Target, the Mrr N-terminal domain-containing protein from Desulfovibrio: MKIPKFYDLMTPVLRVLENLGGTAPFEIIAEEIVESLEIPKEEACSLYKSCGAGATKIEHNVAYAAKYLCSYGVIEKVEPNVWTLTDKYEPGMVVTHENILDAAKERLMVRSKFGCGV

Starting nanobody, numbered sequentially along the chain: QVQLQESGGGLVQAGGSLRLSCAKSGRISYRLPTGWFRQAPGKEREFVAAIGGFNDITNYADSVKGRFTILRDKGMNTAYLQMNSLEPEDTAVYYCAAGYLISTRAEDYKFWGQGTQVTVSS

Predicted starting complex, target first:
Amino acid sequence: MKIPKFYDLMTPVLRVLENLGGTAPFEIIAEEIVESLEIPKEEACSLYKSCGAGATKIEHNVAYAAKYLCSYGVIEKVEPNVWTLTDKYEPGMVVTHENILDAAKERLMVRSKFGCGV
Amino acid sequence: QVQLQESGGGLVQAGGSLRLSCAKSGRISYRLPTGWFRQAPGKEREFVAAIGGFNDITNYADSVKGRFTILRDKGMNTAYLQMNSLEPEDTAVYYCAAGYLISTRAEDYKFWGQGTQVTVSS
Repeated sequence: MKIPKFYDLMTPVLRVLENLGGTAPFEIIAEEIVESLEIPKEEACSLYKSCGAGATKIEHNVAYAAKYLCSYGVIEKVEPNVWTLTDKYEPGMVVTHENILDAAKERLMVRSKFGCGV
Repeated sequence: QVQLQESGGGLVQAGGSLRLSCAKSGRISYRLPTGWFRQAPGKEREFVAAIGGFNDITNYADSVKGRFTILRDKGMNTAYLQMNSLEPEDTAVYYCAAGYLISTRAEDYKFWGQGTQVTVSS
């Protein structure tokens, strides 16, 4: 089983946030994704090659998914490492790579108070 | 910055009801989970109830299940604690809190109100 790419993680991030009441710290979101997708421990603990003792590959990919969701406007930061659903989000919503590309082409991507970077 | 203001405390007879309010203010405060905690004299602060900021996912302490209901009003950015069938053991200062995750632990909440006294007479 391979580590999901960020495009495959955008909707899972939304579902995890919804199940947690709409707001959560990033590390909790990443832990819930690992558990909910049944990612093998060996793959979940793989380090991102530039991080040393830092983020795992799955954490890196989740962060990138969150970045795009933020730019899309369906989540935002309440603190640098705390994400929340916005009023653009609808329960059960699916966000795809095509949705991001279409929004970017139409200049519908949003700015956030804390930015969208991790 | 998020600010919290409790109201609605007071004196009530056993078996009676009270409704506490927690008015929240500040940017993004309406999205944060809200919790209620209480502290009786000489005791540790204990969890009462919590509710999500986006949806109505709730959690209750076993000691209040069936008697207390936590509610929120998105439009007024206010959380409520409806307390029914009150017992003398419910006597405490009640605090509302807001944090970044629904939790039963006080240390997971970042913002706190000043508290409101609830006294239940026998």

All structures and binding effects here are computed predictions, and none has been measured.

## Mutant 1: G52E

The binder's Gly52, in CDR2, only grazes the target's Gly21. With G52E, the predicted grip on the target is far looser than before.

No reliable pose emerges. There is probably too little room beside this target loop for a long, charged side chain. The starting design remains the incumbent.

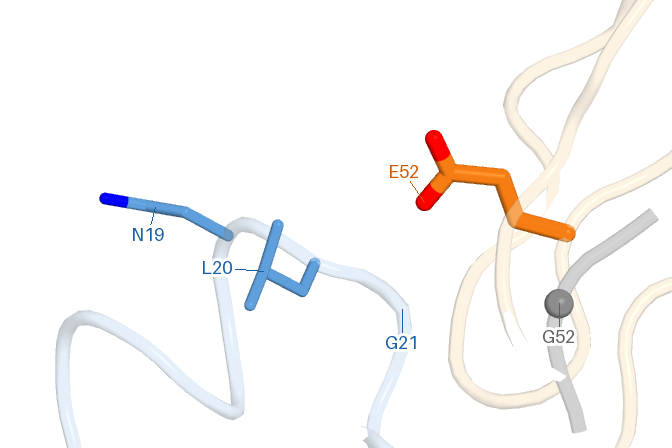
G52E near the target's Asn19, Leu20 and Gly21, with the old side chain gray, the new one orange and target residues blue. Each close-up shows one of several predicted models, with close polar atoms joined by dashes; the description keeps to bonds found in a majority of the models.

## Mutant 2: I28S

The binder's Ile28, in CDR1, rests against Val78 on a target strand. For I28S, we'd expect binding on par with the incumbent's.

Serine hardly reaches Val78, while the binder's Leu101 picks up the target's Leu20. Hydrophobic bulk at position 28 seems dispensable, but the substitution is not kept.

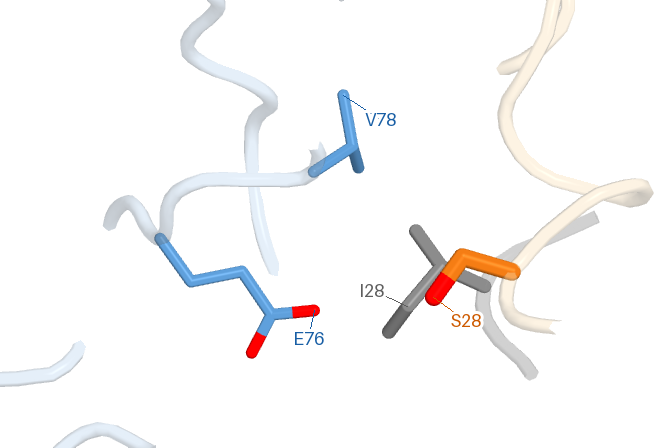
I28S beside the target's Glu76 and Val78.

## Mutant 3: Y100D

Tyr100, in the binder's CDR3, lies against the target's Val78, Glu79 and Val82 and hydrogen-bonds to Glu79. When it becomes aspartate, the predicted outcome is a decline in binding.

The mutant cannot be placed with confidence. Aspartate removes the ring that covers the valines and brings a negative charge toward Glu79, and either could hurt. Tyrosine stays.

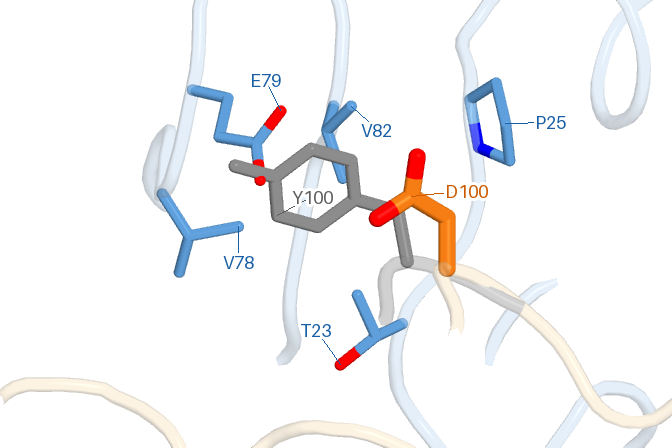
Y100D with the target's Pro25, Val78, Glu79 and Val82.

## Mutant 4: N55L

The binder's Asn55, in CDR2, hydrogen-bonds to the backbone of the target's Glu18 and touches Gly21. Modelled in complex, N55L appears to be a stronger binder.

Leucine gives up that bond but nestles against Glu18, Gly21 and Leu85, and its backbone bonds to Gly21's. Nearby, the binder's Phe54 trades the target's Tyr89 for Thr86, and its Ile57 shifts from Asn19 to Gly21. This partly nonpolar patch likely rewards a compact hydrophobic group more than an amide. N55L becomes the incumbent.

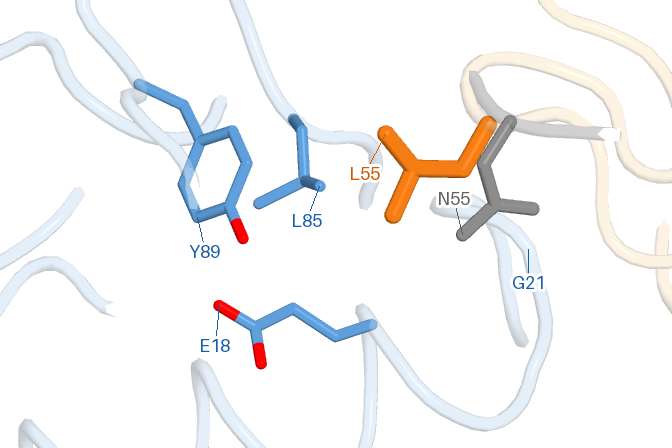
N55L among the target's Glu18, Gly21, Leu85 and Tyr89.

## Mutant 5: Y100I

In the incumbent, Tyr100 hydrogen-bonds to the target's Glu79 and leans on it and Val82. For the binder carrying Y100I, predicted association is strongly disfavored relative to the incumbent.

The pose is unresolved. Since an uncharged replacement also fares badly, tyrosine's reach, flat ring or hydroxyl probably matters. The substitution is dropped.

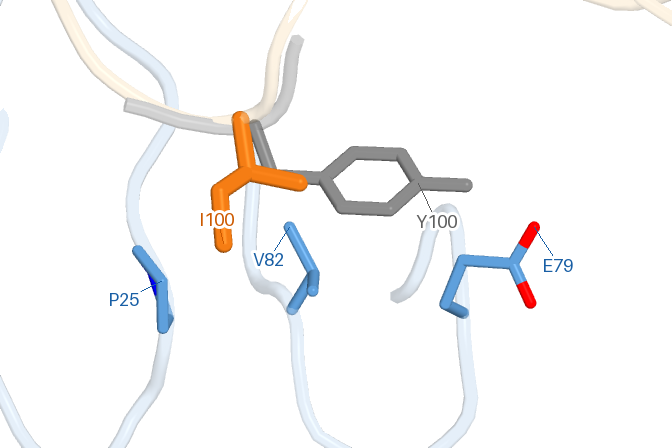
Y100I overlaid on the incumbent's pose, near the target's Pro25, Glu79 and Val82.

## Mutant 6: R31K+P33I+G53K+Y100V

The binder's Arg31, in CDR1, hydrogen-bonds through its backbone to the target's Thr23, bonds to Leu85's backbone and touches Thr84. Pro33 sits on Thr23, Gly53 shares a backbone bond with Gly21, and Tyr100 engages Glu79 and Val82. The mutant's computed grip is far looser than the incumbent's.

No dependable complex is modelled. Losing Tyr100 could suffice, judging by the earlier mutants, but the blame cannot be divided. All four are discarded.

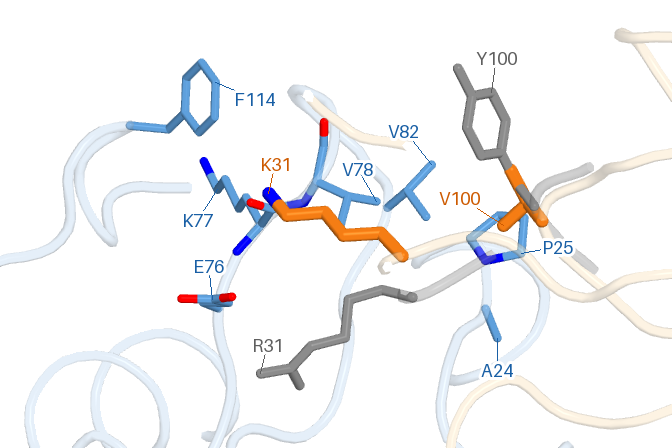
R31K and Y100V overlaid on the incumbent's pose, with target residues including Pro25, Glu76, Val78 and Val82.

## Mutant 7: L101F

The binder's Leu101, in CDR3, fits against the target's Leu20, Pro25 and Ile28. For L101F, we'd expect weaker binding than the incumbent's.

Phenylalanine keeps those neighbors and adds Ala24. However, the binder's Pro33 leaves Thr23, and Gly53 loses its backbone bond to Gly21. The larger ring may push the binder off this target loop, outweighing the added packing. Leucine is retained.

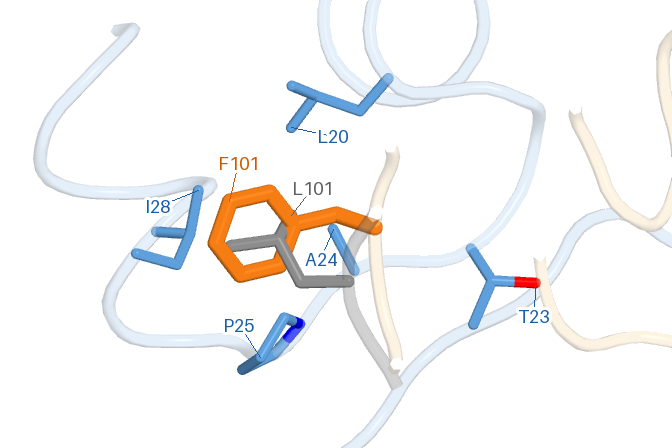
L101F against the target's Leu20, Ala24, Pro25 and Ile28.

## Mutant 8: L55F

The binder's Leu55 contacts the target's Glu18, Gly21 and Leu85, with a backbone bond to Gly21. Changing it to phenylalanine brings a predicted decline in binding.

The ring extends to Tyr89 and Pro91, but the backbone bond is gone. Leucine's size probably lets side chain and backbone fit at once. The incumbent stands.

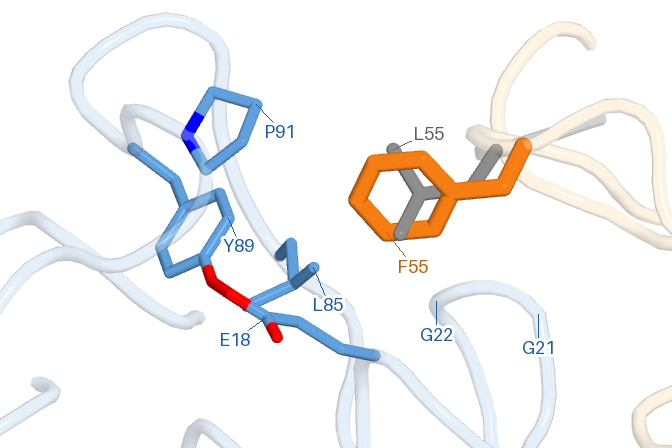
L55F with the target's Glu18, Gly21, Leu85, Tyr89 and Pro91.

## Mutant 9: F54P

The binder's Phe54, in CDR2, lies on the target's Gly22, Leu85 and Thr86 and shares a backbone bond with Gly21. In the modelled complex, F54P looks like a stronger binder.

Proline keeps only Gly22 and Leu85, while the binder's Leu55 gains Gly22. The contacts do not explain the improvement, though proline may stiffen CDR2 in a suitable shape. The incumbent is now N55L+F54P.

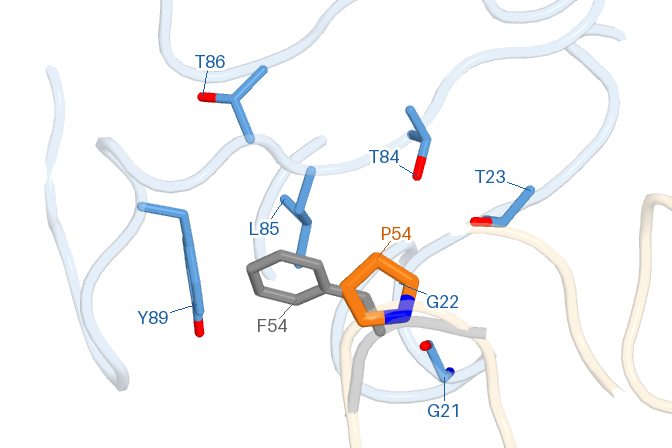
F54P near the target's Gly21, Gly22, Leu85 and Thr86.

## Mutant 10: I102M

Ile102, in the binder's CDR3, just brushes the target's Leu20. With I102M, predicted association is on par with the incumbent's.

Methionine reaches Gly21, and the binder's Arg31 forms a salt bridge with Asp87, but Pro54 loses Gly22 and Leu55 loses Glu18. Gains and losses seem to cancel around this peripheral position, and isoleucine stays.

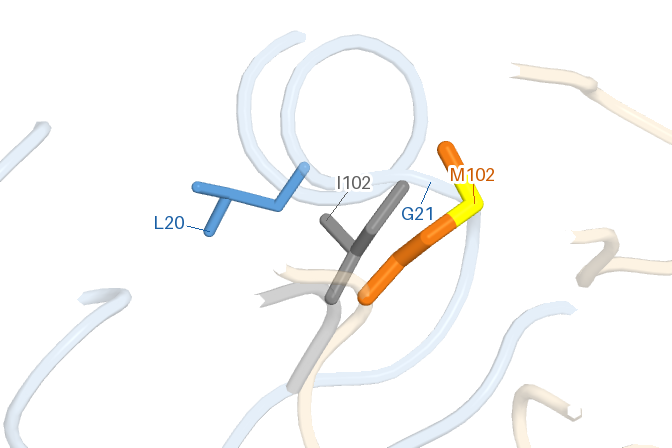
I102M beside the target's Leu20 and Gly21.

## Mutant 11: R31Y+G52S+P54L+L101I

The binder's Arg31 pairs with the target's Glu76 and engages Thr23, Thr84 and Leu85. Gly52 skims Gly21, Pro54 touches Gly22 and Leu85, and Leu101 meets the target's Leu20, Ala24, Pro25 and Ile28. The predicted grip is much looser than before.

The mutant has no convincing placement. Losing arginine's charge or proline's rigidity could contribute, but neither is isolated. Nothing is carried forward.

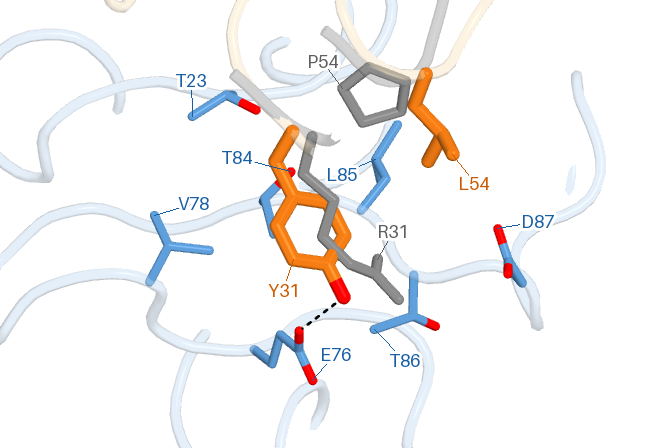
R31Y and P54L with target residues including Thr23, Glu76, Leu85 and Asp87.

## Mutant 12: P33Q

The binder's Pro33, in CDR1, rests on the target's Thr23. For P33Q, we'd expect far weaker binding than the incumbent's.

The prediction yields no trustworthy pose. Glutamine may be too long for this close approach, or the loop may need proline to hold its shape. Proline is kept.

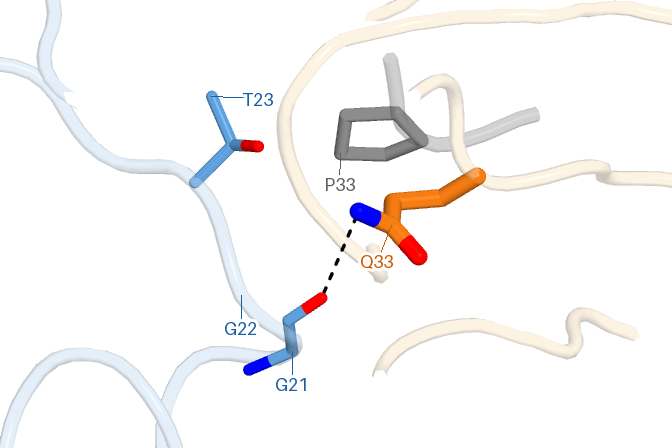
P33Q near the target's Gly21, Gly22 and Thr23.

## Mutant 13: I57L

The binder's Ile57, in CDR2, touches the target's Asn19 and Gly21. Swapping it for leucine gives essentially no change in predicted binding.

Leucine holds Gly21 but not Asn19, and the binder's Ile28 slips off Val78. A similar aliphatic group apparently serves about as well. The incumbent is unchanged.

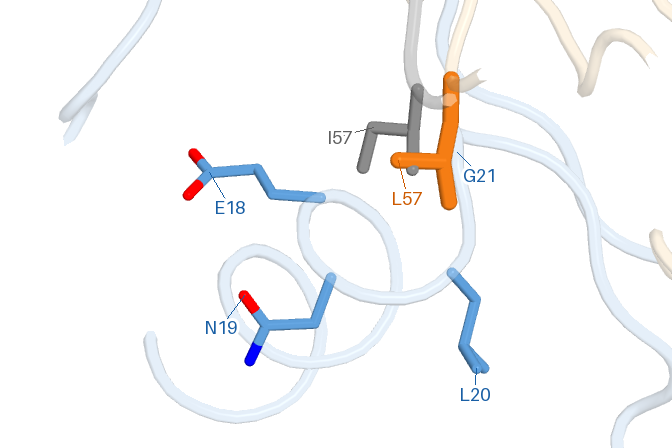
I57L beside the target's Glu18 through Gly21.

## Mutant 14: I57R

Arginine now replaces the binder's Ile57, which contacts the target's Asn19 and Gly21. As modelled, I57R appears to be a weaker binder.

Arginine touches Asn19 and hydrogen-bonds to the backbones of Glu18 and Asn19, but leaves Gly21. The binder's Pro54 and Leu55 also lose Gly22 and Glu18, respectively. Exposed hydrogen bonds compete with water and may not repay the disturbed packing. The substitution is set aside.

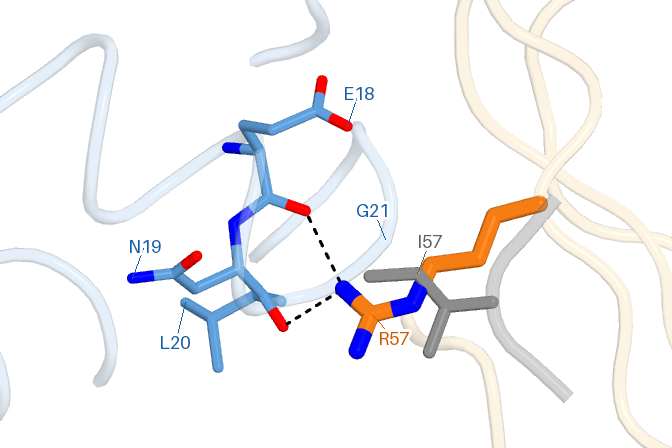
I57R with the target's Glu18, Asn19, Leu20 and Gly21.

## Mutant 15: I57H

The same isoleucine, lying against the target's Asn19 and Gly21, becomes histidine. Predicted association is disfavored relative to the incumbent.

Histidine keeps only Gly21. The binder's Arg31 gains a salt bridge with Asp87 but loses its bond to Leu85's backbone. Together, the mutants at position 57 suggest a preference for aliphatic over polar side chains. Isoleucine remains.

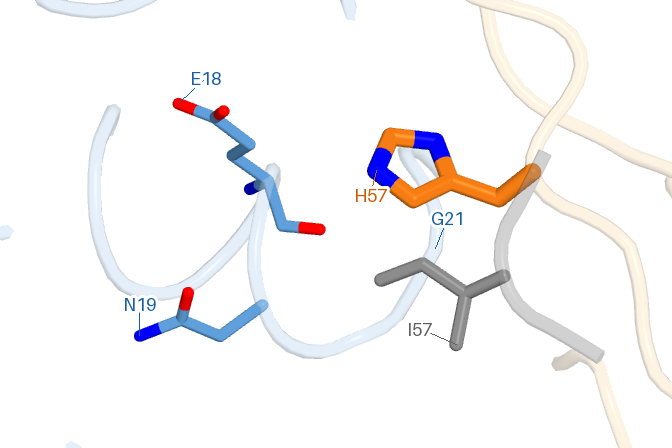
I57H near the target's Glu18, Asn19 and Gly21.

## Mutant 16: I28V+L32N+G52R+L101M

The binder's Ile28 contacts the target's Val78, which Leu32 barely reaches. Gly52 grazes Gly21, and Leu101 meets the target's Leu20, Ala24, Pro25 and Ile28. The computed grip is far looser than the incumbent's.

No clear binding mode is found. Arginine might crowd position 52, as glutamate seemed to, but the other substitutions could also contribute. None is adopted.

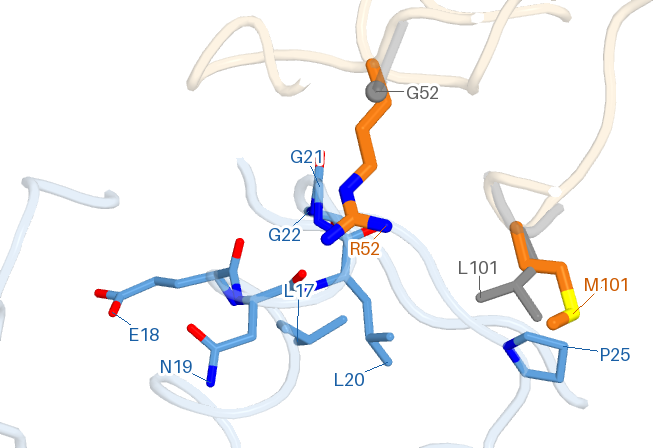
L101M and G52R overlaid on the incumbent's pose, with the target's Leu17 through Gly22 and Pro25.

## Mutant 17: I28K+Y30D+G52A+G53S

The binder's Ile28 touches the target's Val78, while Tyr30 has no consistent partner. Gly52 skims Gly21, and Gly53 shares a backbone bond with it. For this mutant, we'd expect stronger binding than the incumbent's.

Lys28 keeps Val78 and forms a salt bridge with Glu76, which Arg31 relinquishes. Ala52 settles against Gly21, Ser53 makes a backbone hydrogen bond to Thr23, and Asp30 remains unengaged. Charge pairing and a snugger CDR2 are plausible reasons, though no single substitution can be credited. All four are carried forward.

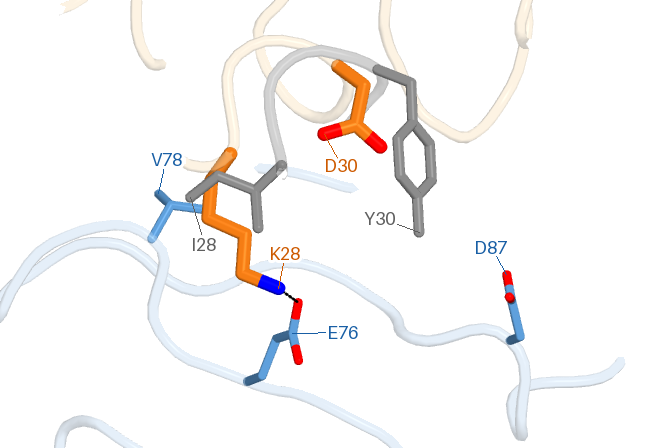
I28K and Y30D with the target's Glu76, Val78 and Asp87.

## The resulting design

The best design carries I28K+Y30D+G52A+G53S+F54P+N55L. It has a confidently modelled interface and is predicted to bind far better than the starting nanobody.

Final sequence: QVQLQESGGGLVQAGGSLRLSCAKSGRKSDRLPTGWFRQAPGKEREFVAAIASPLDITNYADSVKGRFTILRDKGMNTAYLQMNSLEPEDTAVYYCAAGYLISTRAEDYKFWGQGTQVTVSS

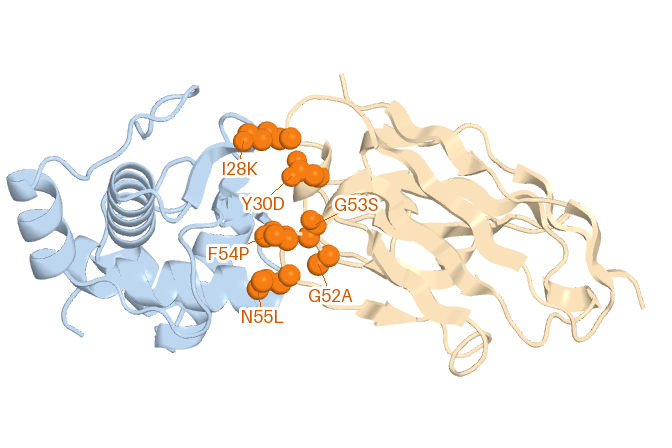
The whole final complex, with the target pale blue, the binder pale orange and side chains that differ from the start as orange spheres.

## What this target wants

The predictions favor a compact CDR2 fitted to the target's Gly21, Gly22 and Thr23. The best design has small residues at binder positions 52 and 53, proline at 54, a leucine at 55 that reaches the target's Leu85, and an aliphatic side chain at 57.

In CDR3, they favor tyrosine at 100, covering the target's Val78 and Val82 while bonding to Glu79, and leucine at 101 against the target's Leu20, Ala24, Pro25 and Ile28. In CDR1, they favor proline at 33 against Thr23. Lys28 and Arg31 complement the target's acidic Glu76 and Asp87, although neither is tested alone.

The predictions argue against long, charged side chains at 52, phenylalanine at 55 or 101, arginine or histidine at 57, and replacing Pro33 or Tyr100. Extra contacts do not reliably improve predicted binding, especially when they cost a backbone hydrogen bond to the target's Gly21 in exchange for bulk.